Designing a nanobody against 14 kDa phosphohistidine phosphatase

The nanobody covers a surface of 14 kDa phosphohistidine phosphatase made of a helix bearing acidic side chains, a few strand residues, and loops rich in aromatic rings. Every structure and binding verdict here comes from computation, not experiment.

Target sequence: MAAAEAEALGRVADVEIDGGGVFKYVLLRVRPRRAGAAGKEVVRGHGWAEYHADIYDKAAAELERQGLDCECLGGGRISHQHEEKKIHVYGYSVGFGRANHSVTTEKLKAKYPDYEITWADEGY

Starting nanobody: QLQLVESGGGLVQAGGSMRLSCAASRNIYRFVMGWHRQAPGKQRELVAKILSRSIKYADSVKGRFTISRDNTKNTVYLQMNSLKVEDTAVYYCAAVFEDSDEEYWGQGTQVTVSS

Numbering is sequential along each chain and follows no antibody scheme. Mutations are always in the binder, and each candidate is built on and compared with the template, the best design so far.

1. By your best estimate, does R30→Y in CDR1 strengthen, weaken or preserve binding? Result: Strengthens it, by this prediction. Arginine rests against target Y51. Tyrosine keeps that contact, extends across target A53 and D54, and hydrogen-bonds to D54, so a broad ring with a polar tip seems to suit the start of the helix. Elsewhere, binder D99 gains a hydrogen bond to target Y124, while binder L51 loses touch with target A53. This candidate becomes the template.

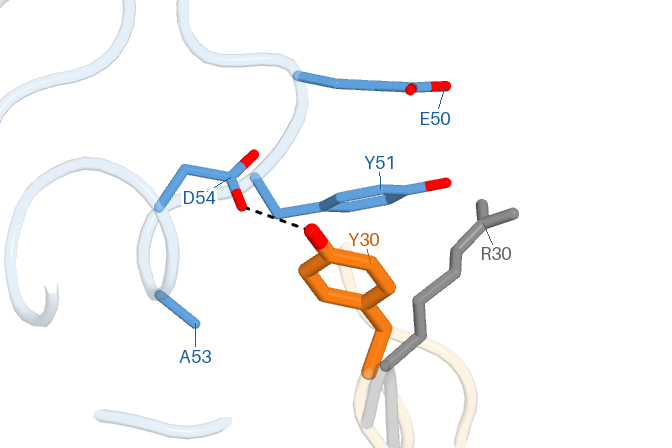
R30→Y beside target Y51, A53 and D54, with the old side chain gray, the new one orange and target residues blue. Throughout, dashed lines are the polar contacts of just the one model drawn; the text follows the consensus of the predictions, so the two can differ.

2. Is D101→E in CDR3 harmful or helpful to the complex? Result: Helpful, as modelled. Aspartate has no lasting contact with the target, whereas glutamate hydrogen-bonds to target Y92. The charge is unchanged, so the extra methylene probably supplies the needed reach. Binder D99 also settles against target Y51. E101 joins the template.

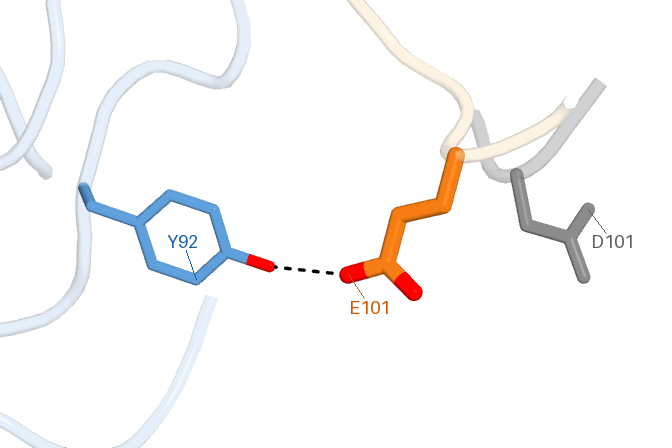
D101→E beside target Y92.

3. Does binding get worse or better with S52→W in CDR2 and E98→Y in CDR3? Result: Far worse, the prediction says. Binder S52 hydrogen-bonds to target D57, while binder E98 lies against target Y51 and hydrogen-bonds to the backbone of target H52. With two bulky rings in their place, the nanobody has no reliable placement. Either mutation could be responsible, and neither is kept.

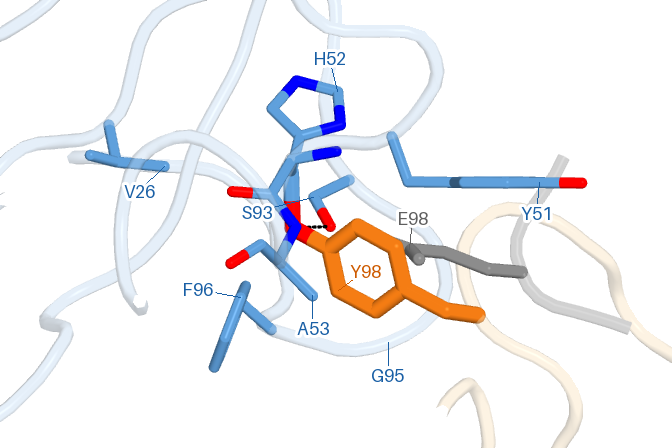
E98→Y among target Y51, H52, A53, G95 and F96.

4. Do Y30→A, R53→M and S100→A, one in each CDR, strengthen, weaken or preserve binding? Result: They weaken it greatly, by this computed estimate. Alanine removes the ring and hydroxyl of binder Y30. Methionine cannot make the salt bridge to target E64 formed by binder R53, which also lies along target Y56 and A60. Binder S100 only grazes target V94. No dependable complex emerges, and this candidate cannot apportion the blame. The template stands.

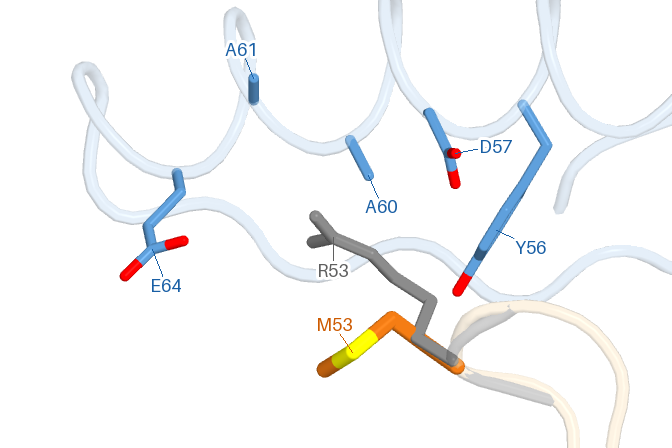
R53→M near target Y56, A60 and E64.

5. Is the CDR3 pair F97→I and E98→I harmful or helpful? Result: Very harmful, as predicted. Both original residues press against target Y51, and binder E98 adds its bond to the target H52 backbone. Isoleucine offers neither a flat ring nor a polar side chain, which may explain why the binding geometry becomes uncertain. Both mutations are dropped.

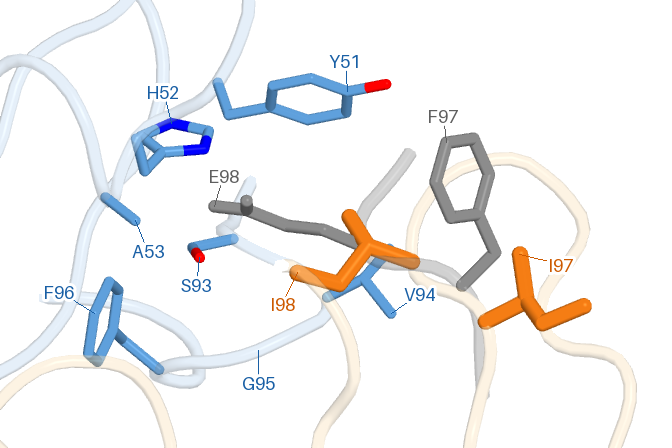
F97→I and E98→I near target Y51, H52 and G95.

6. Can you tell whether binding gets worse or better with E98→Y alone? Result: Much worse, according to the model. This mutation is enough by itself to leave the nanobody without a convincing placement. Target H52 begins a helix, where exposed backbone NH groups generally welcome a carboxylate. Tyrosine probably gives up that match while crowding the space beside target Y51. E98 stays.

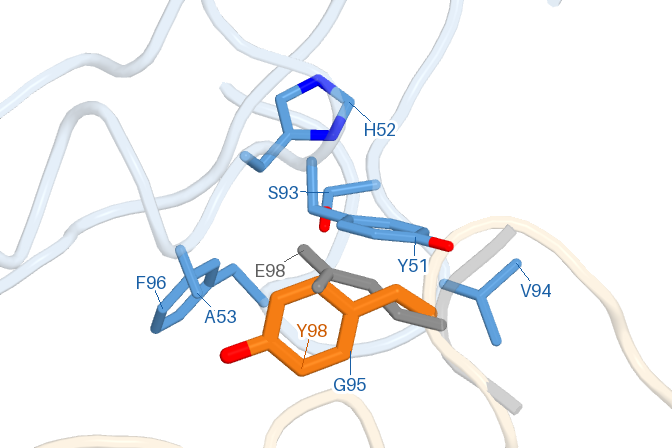
E98→Y near target Y51, H52, A53 and V94.

7. Would you expect S52→N with S54→V in CDR2 to strengthen, weaken or preserve binding? Result: A large weakening is predicted. Binder S52 bonds to target D57, and binder S54 touches target F96. Asparagine can hydrogen-bond too, but at a different reach, and valine adds a branch close to the backbone. The candidate has no trustworthy structure to show which matters, and the template keeps both serines.

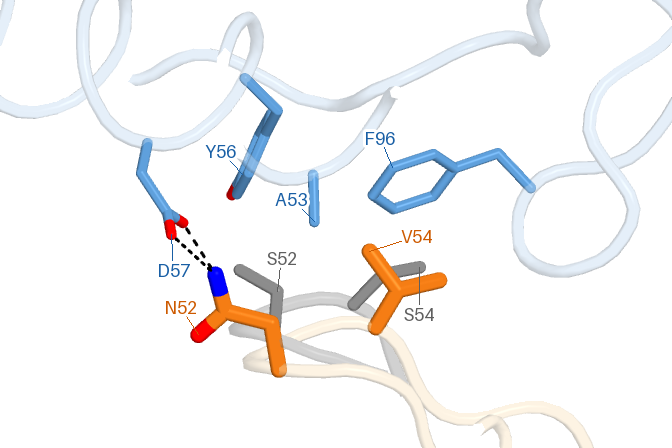
S52→N and S54→V near target Y56, D57 and F96.

8. Is Y30→F in CDR1 harmful or helpful to the complex? Result: Severely harmful, as computed. Only the hydroxyl is removed, and with it the means to bond to target D54, yet the nanobody no longer docks reliably. The starting arginine docks without that bond, so a reasonable inference is that this site beside an aspartate prefers a polar or positive tip to a bare ring. Y30 stays.

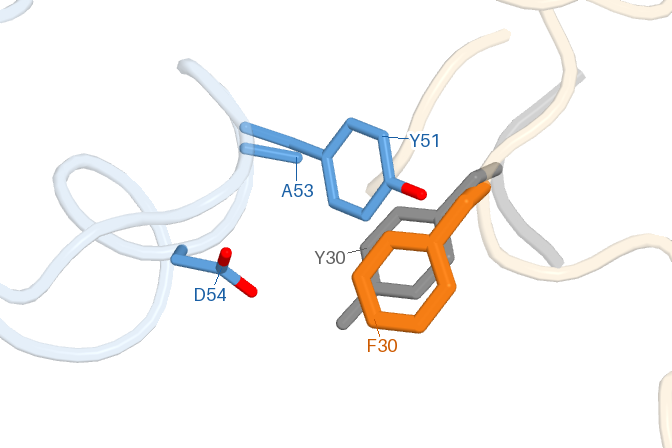
Y30→F beside target Y51, A53 and D54.

9. Does binding get worse or better with R53→H in CDR2? Result: Worse, by this prediction. Histidine still meets target Y56 but loses arginine's contact with target A60 and its salt bridge to target E64. It is probably too short, and too seldom charged, to do the same job along the helix. A new contact between binder S52 and target Y56 does not make up the difference, and R53 stays.

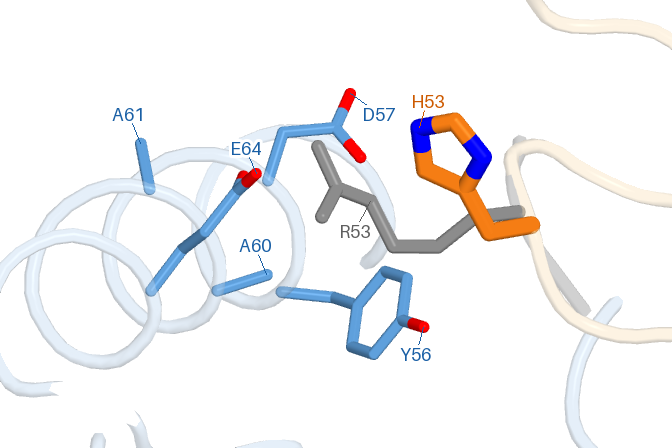
R53→H near target Y56, A60 and E64.

10. Do V32→L in CDR1 and R53→M in CDR2 strengthen, weaken or preserve binding? Result: They roughly preserve it, as modelled. Leucine touches target G95 as valine does. Methionine keeps target Y56 but gives up target A60 and E64. Meanwhile, binder S52 gains contact with target Y56, and binder E98 bonds to the target G95 backbone. The salt bridge thus appears dispensable here, although gains may be masking its loss. The template is unchanged.

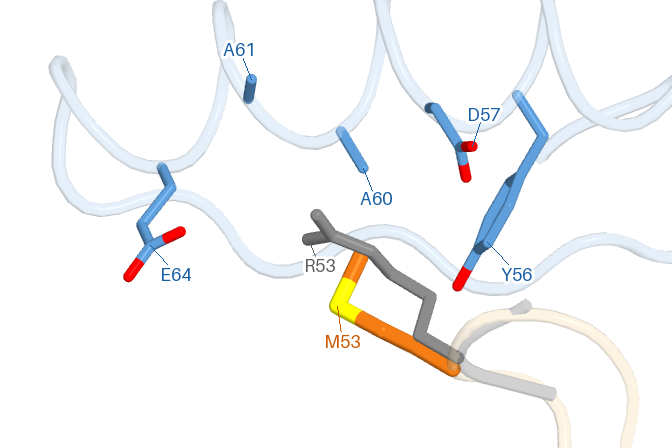
R53→M alongside target Y56, D57, A60 and E64.

11. Is S52→Y in CDR2 harmful or helpful? Result: Very harmful, in the prediction. No credible binding arrangement remains. Both residues carry a hydroxyl, but tyrosine holds it much farther from the backbone, so it probably overshoots serine's partner, target D57, and crowds the helix. The mutation is discarded.

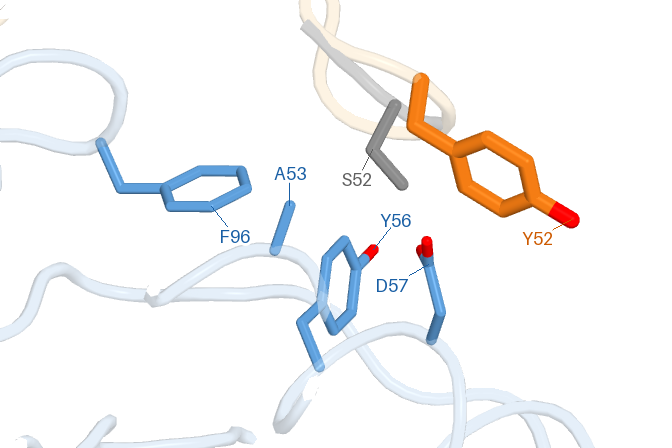
S52→Y laid onto the template's pose, near target A53, Y56, D57 and F96.

12. Does binding get worse or better with S54→N and I55→P in CDR2 plus D99→N in CDR3? Result: Better, as computed. Binder N54 keeps serine's contact with target F96, adds target Y56 and C72, and hydrogen-bonds to the C72 backbone. Binder N99 stays against target Y51 and bonds to target K24. Binder position 55 has no stable target contact before or after, though proline may shape the loop. Elsewhere, binder L51 meets target A53, binder S52 meets target Y56, and binder K56 forms a salt bridge with target E71, while binder R53 leaves target Y56 and A60. The new hydrogen bonds plausibly help, but no mutation is isolated. All three enter the template.

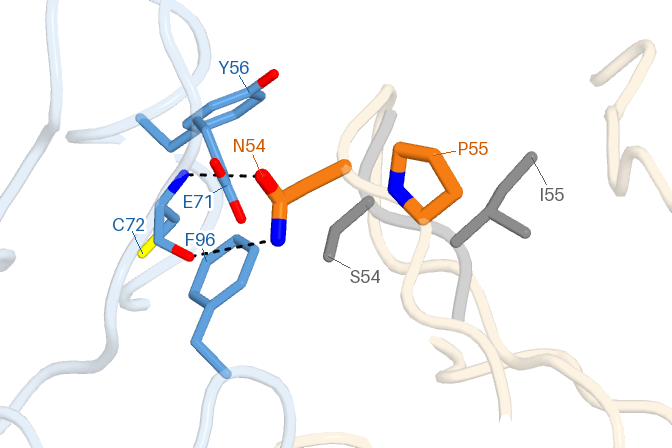
S54→N and I55→P near target Y56, E71, C72 and F96.

13. Does S52→R in CDR2 strengthen, weaken or preserve binding? Result: Weakens it sharply, by this prediction. Serine sits against target Y56 and bonds to target D57. Arginine could in principle pair with that aspartate, but the nanobody cannot be placed with any certainty. As with tyrosine, a lack of room is the likely reason. S52 stays.

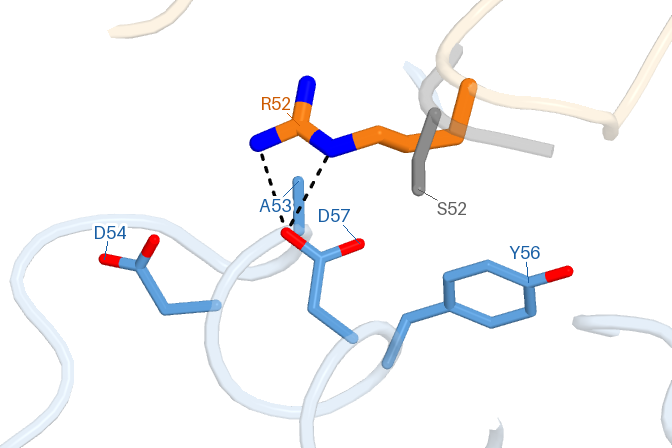
S52→R near target D54, Y56 and D57.

14. Are V32→L in CDR1 and F97→H in CDR3 together harmful or helpful? Result: Very helpful, as modelled. Binder residue 32 still touches target G95, and binder residue 97 still lies against target Y51. The only new contact is a hydrogen bond from binder N99 to the target E50 backbone, which hardly explains so large a gain. V32→L also appears in the neutral pairing with R53→M, but neither present mutation is tested alone, so the credit belongs to the pair. Both are carried forward.

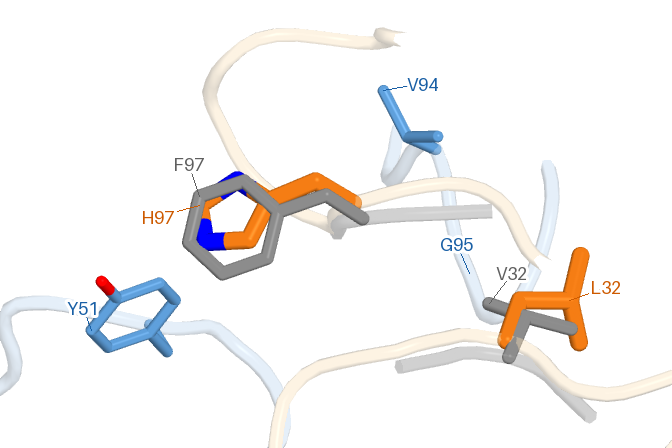
V32→L and F97→H near target Y51, V94 and G95.

15. Can you tell whether binding gets worse or better with N54→Y in CDR2? Result: Far worse, the model predicts. Asparagine fits among target Y56, C72 and F96 and bonds to the C72 backbone. Despite those aromatic neighbours, tyrosine yields no well-defined complex, probably because it is too large to reproduce the amide's fit. N54 stays.

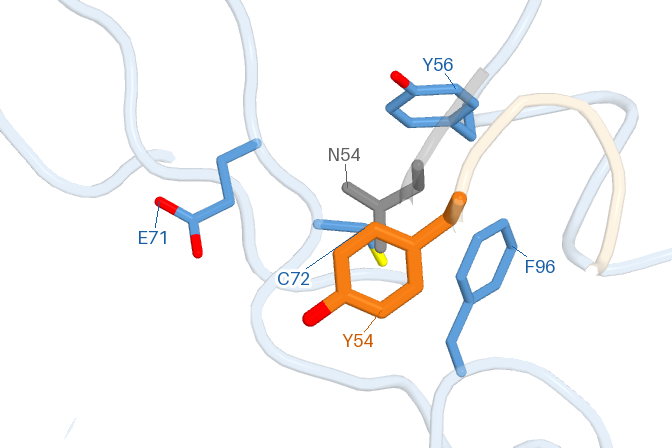
N54→Y among target Y56, E71, C72 and F96.

16. Do S52→M and R53→Y in CDR2, with E101→V in CDR3, strengthen, weaken or preserve binding? Result: They weaken it greatly, by this computed estimate. The original side chains make polar links to target D57, E64 and Y92, respectively, and binder E101 also touches target V94. The replacements are poorly suited to those links, and the nanobody's position becomes uncertain. Extra bulk at binder position 52 is a suspect, though it is not isolated here. The template stands.

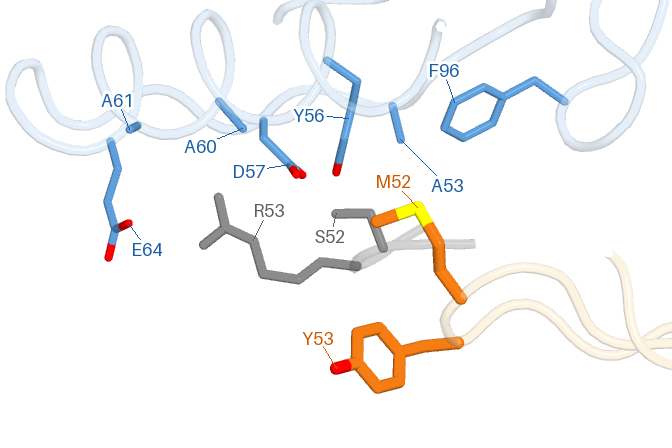
S52→M and R53→Y near target Y56, D57, A60 and E64.

The best design is candidate 14, predicted to bind far better than the start, with a confidently modelled interface. It carries R30→Y, V32→L, S54→N, I55→P, F97→H, D99→N and D101→E.

Final nanobody: QLQLVESGGGLVQAGGSMRLSCAASRNIYYFLMGWHRQAPGKQRELVAKILSRNPKYADSVKGRFTISRDNTKNTVYLQMNSLKVEDTAVYYCAAVHENSEEEYWGQGTQVTVSS

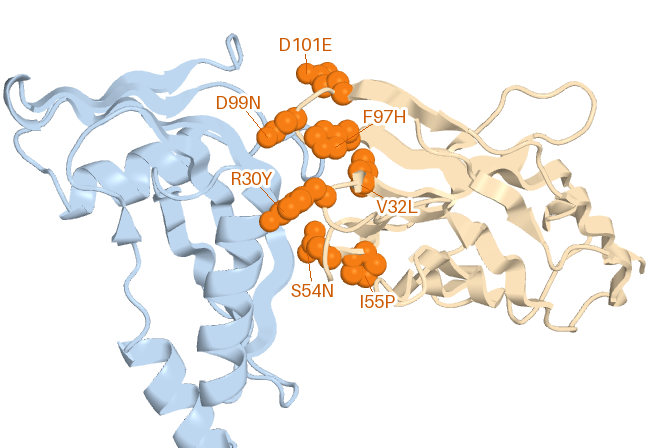
The whole final complex, with the target pale blue, the binder pale orange and side chains that differ from the start as orange spheres.

Around target Y51 and the start of the helix, the predictions favor a binder whose side chains both pack and hydrogen-bond: tyrosine at 30 for target D54, and glutamate at 98 for the backbone of target H52 and A53. Binder H97 and N99 also meet target Y51, and binder L32 covers target G95, though these three are supported only in combinations. Glutamate at binder position 101 reaches target Y92 where aspartate does not.

In CDR2, the favored design has hydrophobic L51 against target A53, G95 and F96, a small serine at 52 for target D57, and a compact amide at 54 for the target C72 backbone. Binder R53 and K56 offer positive charges to target E64 and E71, although methionine at 53 is tolerated alongside L32. The predictions argue against larger side chains at binder position 52, tyrosine at 54 or 98, histidine at 53, and a ring without its hydroxyl at 30.